Mutations in a nanobody designed against a cyanobacterial anti-sigma factor antagonist

The target is an anti-sigma factor antagonist from Cyanobacteriota.

Target sequence: MMSTQEFQLILLQPPERLDENGGSALETQLARLLPQKQALWVIDLAQVDFMDSAGLVSLVSGLKSARQIGCRLVLCNVQASVRLVLELTQLDSVFEIFDSL

Starting nanobody sequence: QVQLQESGGGLEQPGGSLRLSCATSGVSDNPEGLGWYRQAPGKQRELVATFNSRGRIKYADFVEGRFTISRDNAKNTVYLQMNGLRPEDTAVYYCHAEEYDPWSGISISYWGQGTQVTVSS

Predicted starting complex, target first:
């Protein structure tokens, strides 16, 4: 279980599709969080049952942005369809993925 | 920037009282949720009490009328008055704010660092 006692926990819950539109919306919300250092960013994918290459690029962009400011970005509640995309692109080893918060 | 800071936890005897405070900043006037959760060791975090965006209050069933959530907007503070404390109320209590963007459909939850409440057995 992740400890949140020393960092502010910020959990984002995008809806059903991480495609061009869903990915862009997620990037916009993450950009609004960039000034907030010392945060753990959790992207809760429980509602997300579809992800294409545009959505994947947005997740990677978010990870890079978090790393640039010293924040940790993790994924949780990854559904089978999205998990497969991460595995096929070998990005399942790049992201920190947890079963639940 | 949303910031949440809890205070007011401590050690109490059964039947005692505590008042928790959560100083908020950056939270909208009508967040989708604003309130309190708790987490005992080895257990999942569970709702205690929350305001919704219409200002209605929801309490978990285990509260049984013993706790009261309130809010002072002039001080940007949300409170949890805890009476009739029991050993099973021992947990870390977290302030929680939820913001929802209907344009994107993205929900964002913010959590404080928590304040420990311990009720002796």
């Amino acid at each position: 279980m992740m400890s949140t006692q020393e960092f502010q926990l910020i959990l984002l819950q995008p809806p059903e599709r991480l495609d061009e539109n869903g990915g862009s919306a997620l990037e916009t919300q993450l950009a609004r969080l960039l000034p907030q250092k010392q945060a753990l960013w959790v992207i809760d994918l429980a509602q997300v049952d579809f992800m294409d290459s545009a959505g994947l690029v947005s997740l990677v962009s978010g990870l890079k942005s978090a790393r640039q400011i010293g924040c940790r970005l993790v994924l949780c509640n990854v559904q089978a369809s999205v998990r497969l995309v991460l595995e096929l692109t070998q990005l399942d080893s790049v992201f920190e993925i947890f079963d639940s918060l | 920037q949303v910031q949440l800071q809890e205070s007011g936890g401590g050690l109490e005897q059964p039947g005692g009282s505590l008042r928790l405070s959560c100083a908020t900043s950056g939270v909208s006037d009508n967040p989708e949720g604003l309130g309190w959760y708790r987490q005992a060791p080895g257990k999942q975090r569970e709702l205690v009490a929350t305001f919704n965006s219409r200002g209605r209050i929801k309490y978990a069933d285990f509260v049984e009328g013993r706790f009261t959530i309130s809010r002072d907007n002039a001080k940007n503070t949300v409170y949890l008055q805890m009476n009739g404390l029991r050993p099973e109320d021992t947990a870390v209590y977290y302030c929680h704010a939820e913001e929802y963007d209907p344009w994107s459909g993205i929900s964002i939850s913010y959590w404080g660092q928590g304040t420990q409440v311990t009720v002796s057995s």

All structures and binding outcomes described here are computed predictions, not measurements.

Step 1 makes Y110D, which is predicted to bind far worse than the starting design, the initial baseline. Tyr110, in the binder's CDR3 loop, rests against Ile10 on a target strand. The variant has no reliable placement on the target, so its contacts are unknown, but a short, charged aspartate is probably a poor partner for hydrophobic isoleucine.

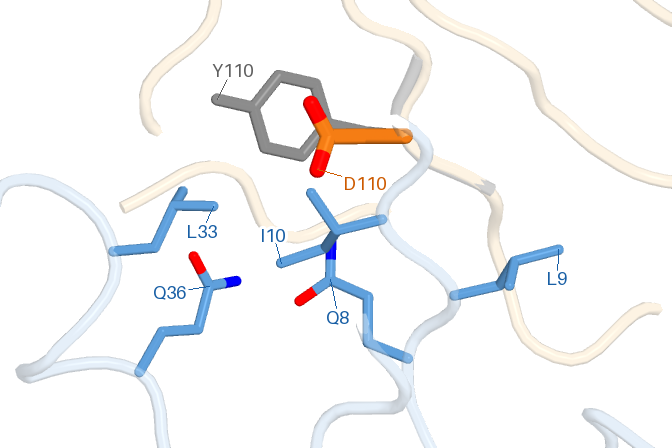
Y110D overlaid on the baseline pose, with the old side chain gray, the new one orange and target residues, including Ile10 and Leu33, blue. Each close-up shows one of several predicted models, with close polar atoms joined by dashes; only those that persist from model to model count as bonds in the text.

In step 2, I106V+Y110F sharply lowers the modelled affinity. Binder Ile106, also in CDR3, lies among target Leu12, Pro14, Ala25, Leu26 and Gln29. Valine is one carbon smaller and may fill this largely nonpolar patch less well, while phenylalanine removes the hydroxyl at position 110. The variant's pose is uncertain, and this step does not separate the two effects.

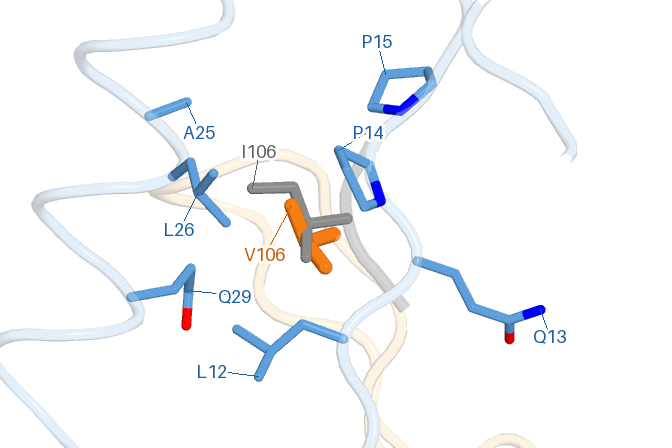
I106V overlaid on the baseline pose near target Leu12, Pro14, Ala25, Leu26 and Gln29.

Step 3, I108S+Y110W, appears to impair predicted binding severely. In the baseline, CDR3 residue Ile108 contacts target Leu12 and Gln29, and binder Tyr110 covers target Ile10. No dependable complex emerges for the variant. Serine gives up nonpolar surface and tryptophan may be too bulky, so either could be responsible.

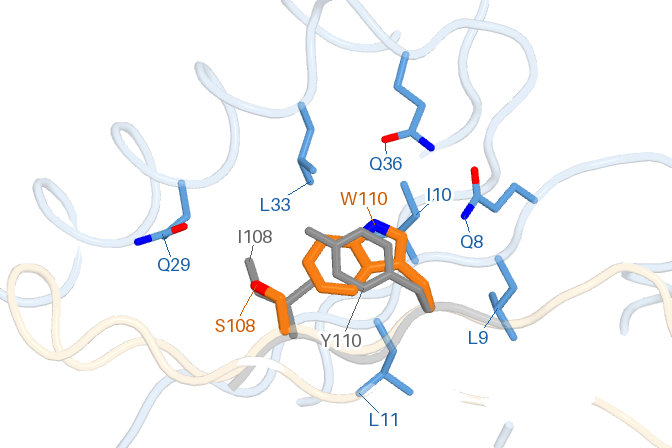
I108S+Y110W superimposed on the baseline beside target Ile10, Gln29 and Leu33.

For E98M+S107A, in step 4, computed affinity is far below that of the baseline. Within CDR3, Glu98 only grazes target Gln13, whereas Ser107 forms a main-chain hydrogen bond with it. Alanine could in principle keep that bond, so these contacts do not explain why the variant lacks a well-defined pose.

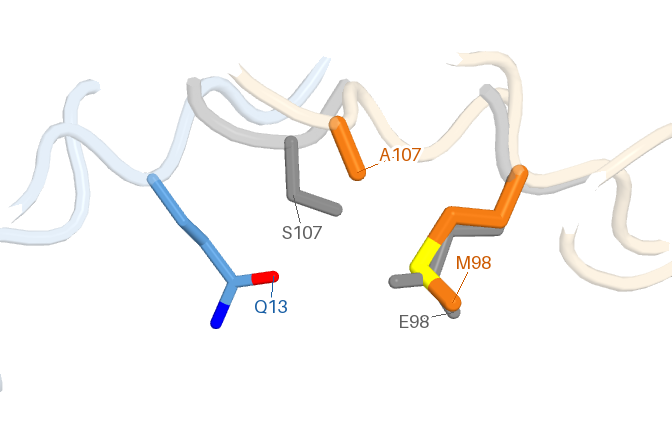
E98M+S107A overlaid on the baseline pose beside target Gln13.

Introducing S107A+I108T in step 5 gives much looser predicted binding. Threonine keeps the branching of binder Ile108 but brings a hydroxyl to a site that touched target Leu12, which may be unfavorable. The new contacts cannot be assigned, and the alanine opposite target Gln13, shared with step 4, could also be the cause.

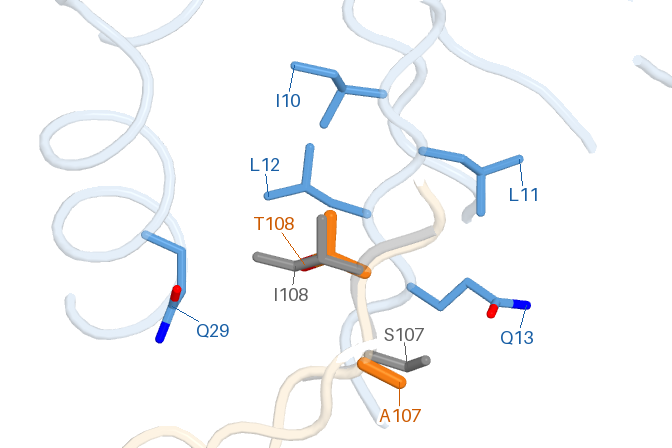
S107A+I108T superimposed on the baseline near target Leu12, Gln13 and Gln29.

The S109D variant of step 6 is expected to bind the target far worse. Ser109, in CDR3, lies against target Leu11, and their backbones share a hydrogen bond. The variant cannot be positioned with confidence, plausibly because a carboxylate beside leucine would shed water without gaining a charged partner.

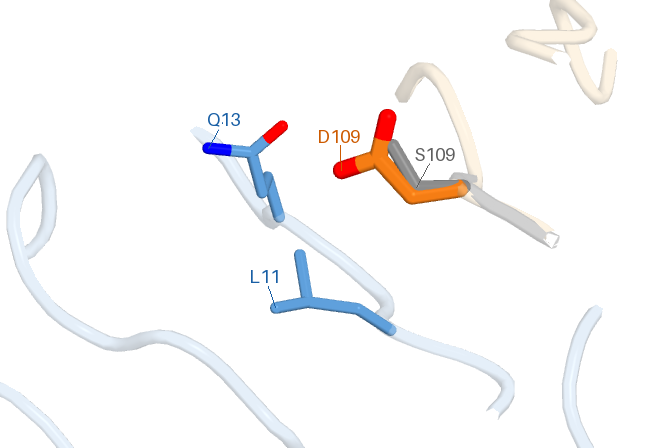
S109D overlaid on the baseline pose beside target Leu11 and Gln13.

Step 7 makes S104V, which, relative to the baseline, is predicted to bind much more weakly. CDR3 residue Ser104 makes only glancing contact with target Pro15, Ala25 and Gln29, too little to explain the loss of a reliable pose. One possibility is that branched valine distorts the loop or crowds the nearby target helix.

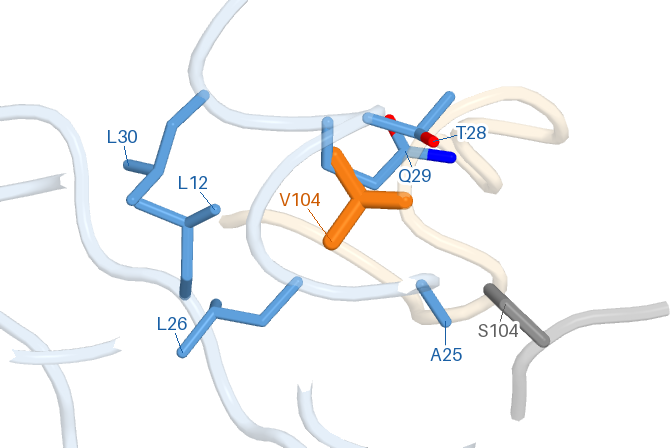
S104V superimposed on the baseline near target Ala25, Thr28 and Gln29.

In step 8, S104Y+S107F greatly reduces affinity according to the model. Aromatic residues replace two binder serines, one at the edge of the target helix and one paired with target Gln13. The rings may be hard to accommodate, but without a trustworthy structure neither can be singled out.

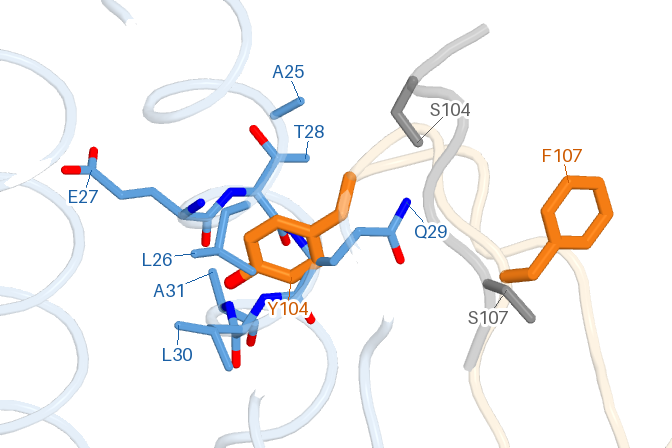
S104Y+S107F overlaid on the baseline pose beside target residues Ala25 to Ala31.

Step 9, I106T+S109V, appears to weaken computed binding greatly and leaves the pose unresolved. Threonine puts a smaller, more polar group where binder Ile106 met target Pro14, Ala25 and Leu26. That seems a likelier liability than valine beside target Leu11, although neither is tested alone. The starting design remains the baseline.

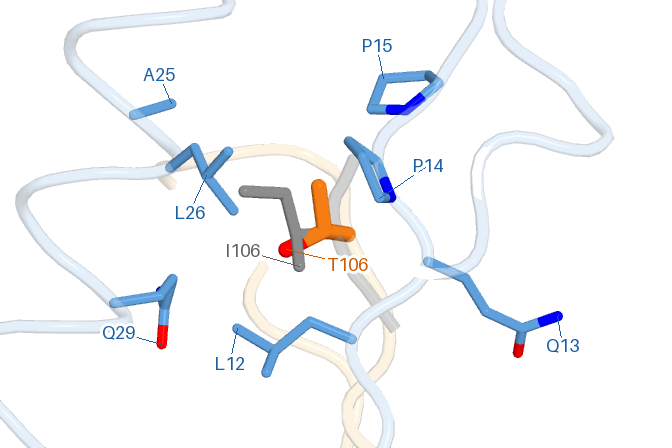
I106T superimposed on the baseline among target Leu12, Pro14, Ala25 and Leu26.

For S28N+Y110F, in step 10, predicted affinity is higher than that of the baseline. Binder Phe110 keeps the contact with target Ile10 and adds target Leu33, suggesting that a ring without a hydroxyl suits this nonpolar surface. Elsewhere, binder Gln113 loses contact with target Glu6. Position 28, in CDR1, has no consistent target contact as serine or asparagine, so Y110F is the likelier contributor, though it is not isolated. By inference, I106V becomes the main suspect in step 2. S28N+Y110F is carried forward.

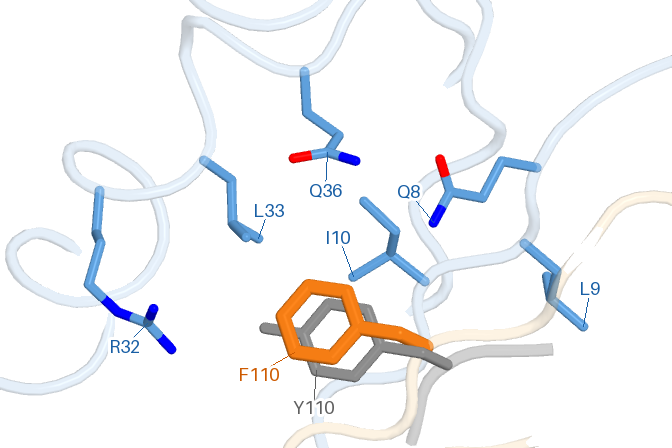
Y110F with target Ile10, Arg32, Leu33 and Gln36.

Introducing I106H+S107H in step 11 gives far looser modelled binding than the new baseline. There, binder Ile106 sits against target Pro14, Ala25, Leu26 and Gln29, and binder Ser107 retains its backbone bond to target Gln13. The variant's contacts are uncertain. A polar imidazole probably fits the isoleucine site poorly, though the second histidine may also matter.

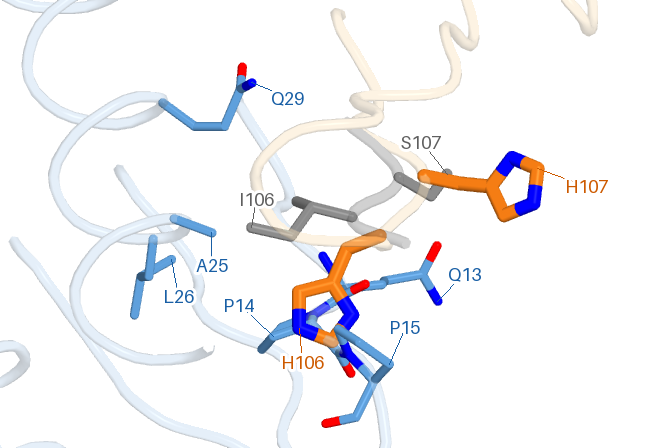
I106H+S107H overlaid on the baseline pose near target Gln13, Pro14, Ala25 and Leu26.

The D101H+S107I variant of step 12 is expected to bind much worse, and no convincing complex is found. Asp101, in CDR3, only brushes target Gln29 in this baseline, and the bond from binder Ser107 to target Gln13 uses no side-chain atoms. The old contacts therefore offer no clear explanation.

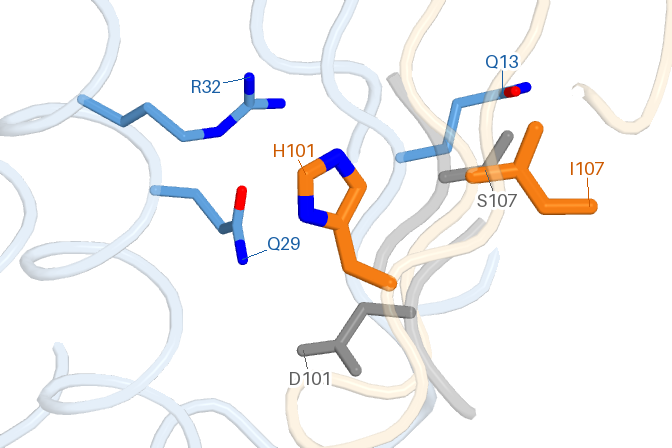
D101H+S107I superimposed on the baseline beside target Gln13, Gln29 and Arg32.

Step 13 makes R54D, which is predicted to bind about as well as the baseline. Neither arginine nor aspartate at this CDR2 position makes a persistent contact with the target, which presumably explains why even a charge reversal is tolerated. The mutation is not retained.

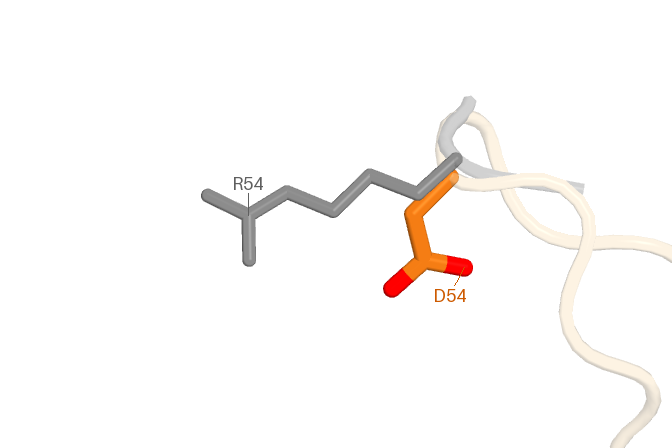
R54D, with no target residue near enough to be drawn.

In step 14, I106S+S107N strongly lowers the modelled affinity and yields no settled pose. Serine removes most of the hydrocarbon that binder Ile106 presented to target Pro14, Ala25 and Leu26. This fits a need for nonpolar bulk there, although the asparagine opposite target Gln13 confounds the comparison.

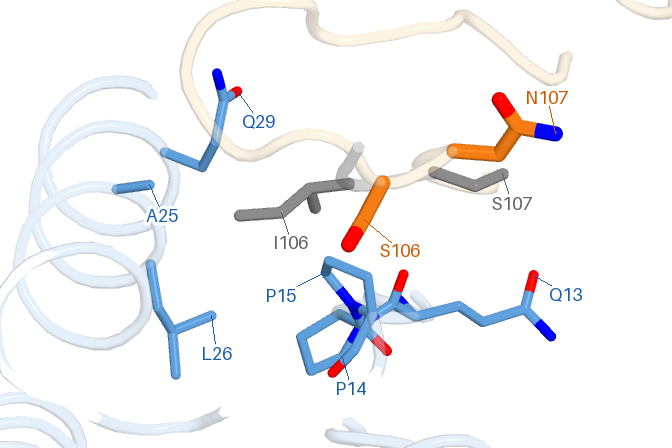
I106S+S107N overlaid on the baseline pose near target Gln13, Pro14, Ala25 and Leu26.

Step 15, S109Y, appears to improve predicted binding. Like the serine before it, binder Tyr109 touches target Leu11 and pairs with its backbone. The ring probably covers the leucine more fully, a reading consistent with the poor result for aspartate. Elsewhere, binder Ile108 gains contact with target Leu33 and framework Gln113 with target Glu6 and Phe7, while binder Ile106 loses target Gln29. S109Y joins the baseline.

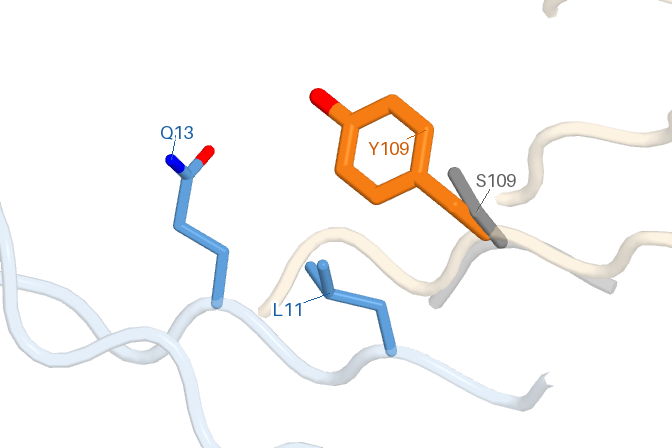
S109Y beside target Leu11 and Gln13.

For R56T+F110I, in step 16, computed affinity exceeds that of the baseline. Binder Ile110 still lies on target Ile10 but exchanges the Leu33 contact for one with target Gln8. The binder's framework also engages further: Val2 meets target Leu33, the Leu4 backbone hydrogen-bonds to target Gln8, and Arg45 hydrogen-bonds to target Gln5. A smaller hydrophobic side chain that favors strand geometry may let the framework settle closer. Position 56, in CDR2, has no stable target contact before or after, so F110I is the more plausible cause, though an indirect effect of R56T cannot be excluded. Both mutations are kept.

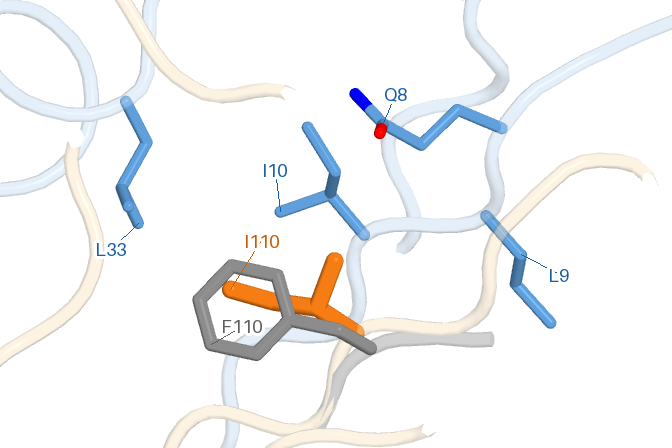
F110I with target Gln8, Leu9, Ile10 and Leu33.

Introducing G105R in step 17 leaves predicted binding about the same. Gly105, in CDR3, scarcely reaches target Gln13 and Pro15, whereas arginine lies against Pro15 and forms a salt bridge with target Glu16. Binder Tyr109 also gains packing and a hydrogen bond with target Gln13. The cost of ordering and desolvating a long, charged side chain may offset these additions. The baseline keeps glycine.

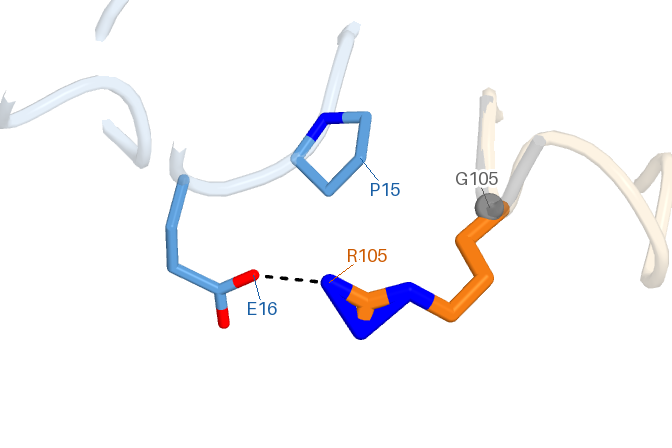
G105R beside target Pro15 and Glu16.

The D101P+I108L variant of step 18 is expected to bind worse. In this baseline, binder Asp101 hydrogen-bonds to target Gln29, which proline hardly contacts. Leucine at binder position 108 keeps target Leu33 but trades Gln29 for Leu12. Nearby in CDR3, Trp103 now rests on target Thr28 and Gln29, and Ser104 hydrogen-bonds to the latter. However, framework residues Arg45, Tyr94 and Gly112 all lose their contacts with target Gln5. The binder may have shifted toward the helix at the expense of the target's N-terminal segment, through either mutation or both. Neither is retained.

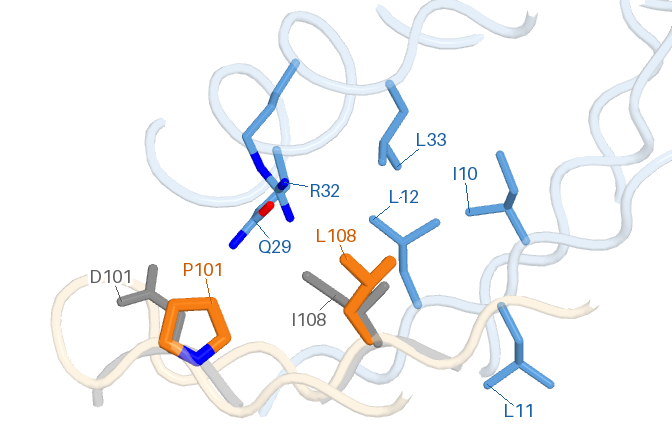
D101P+I108L with target Leu12, Gln29, Arg32 and Leu33.

The best design overall is that of step 16, which carries S28N+R56T+S109Y+F110I relative to the successive baselines, making the net change at position 110 Y110I. It is predicted to bind far better than the starting design, and its interface is modelled with confidence.

Final nanobody sequence: QVQLQESGGGLEQPGGSLRLSCATSGVNDNPEGLGWYRQAPGKQRELVATFNSRGTIKYADFVEGRFTISRDNAKNTVYLQMNGLRPEDTAVYYCHAEEYDPWSGISIYIWGQGTQVTVSS

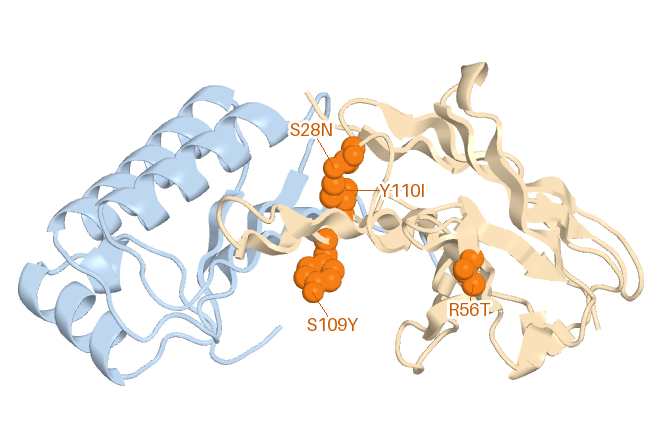
The whole final complex, with the target pale blue, the binder pale orange and side chains that differ from the start as orange spheres.

The predictions favor a binder that lays the end of CDR3 and the adjoining framework along the target's strand, with the backbones of binder positions 107, 109 and 111 bonded to target Gln13, Leu11 and Leu9, respectively. Largely nonpolar side chains support this pairing: Ile106 on target Pro14, Ala25 and Leu26, Ile108 on target Gln29 and Leu33, Tyr109 on target Leu11, and Trp111 on target Leu9. Position 110 favors a hydrophobic partner for target Ile10, and the design with compact isoleucine fares best. Polar contacts flank this core, from binder Asp101 and Glu99 to target Gln29 and Arg32, and from the framework to target Gln5 and Gln8, although their individual contributions are untested.

The predictions disfavor aspartate at binder positions 109 and 110 and valine at 104. They also support retaining Ser104, Ile106, Ser107 and Ile108, since every variant that replaces one fares worse, albeit mostly in paired mutations. Reversing a charge away from the interface or adding a salt bridge at its rim brings no clear predicted gain here, and new loop contacts seem not to pay when framework contacts are lost in exchange.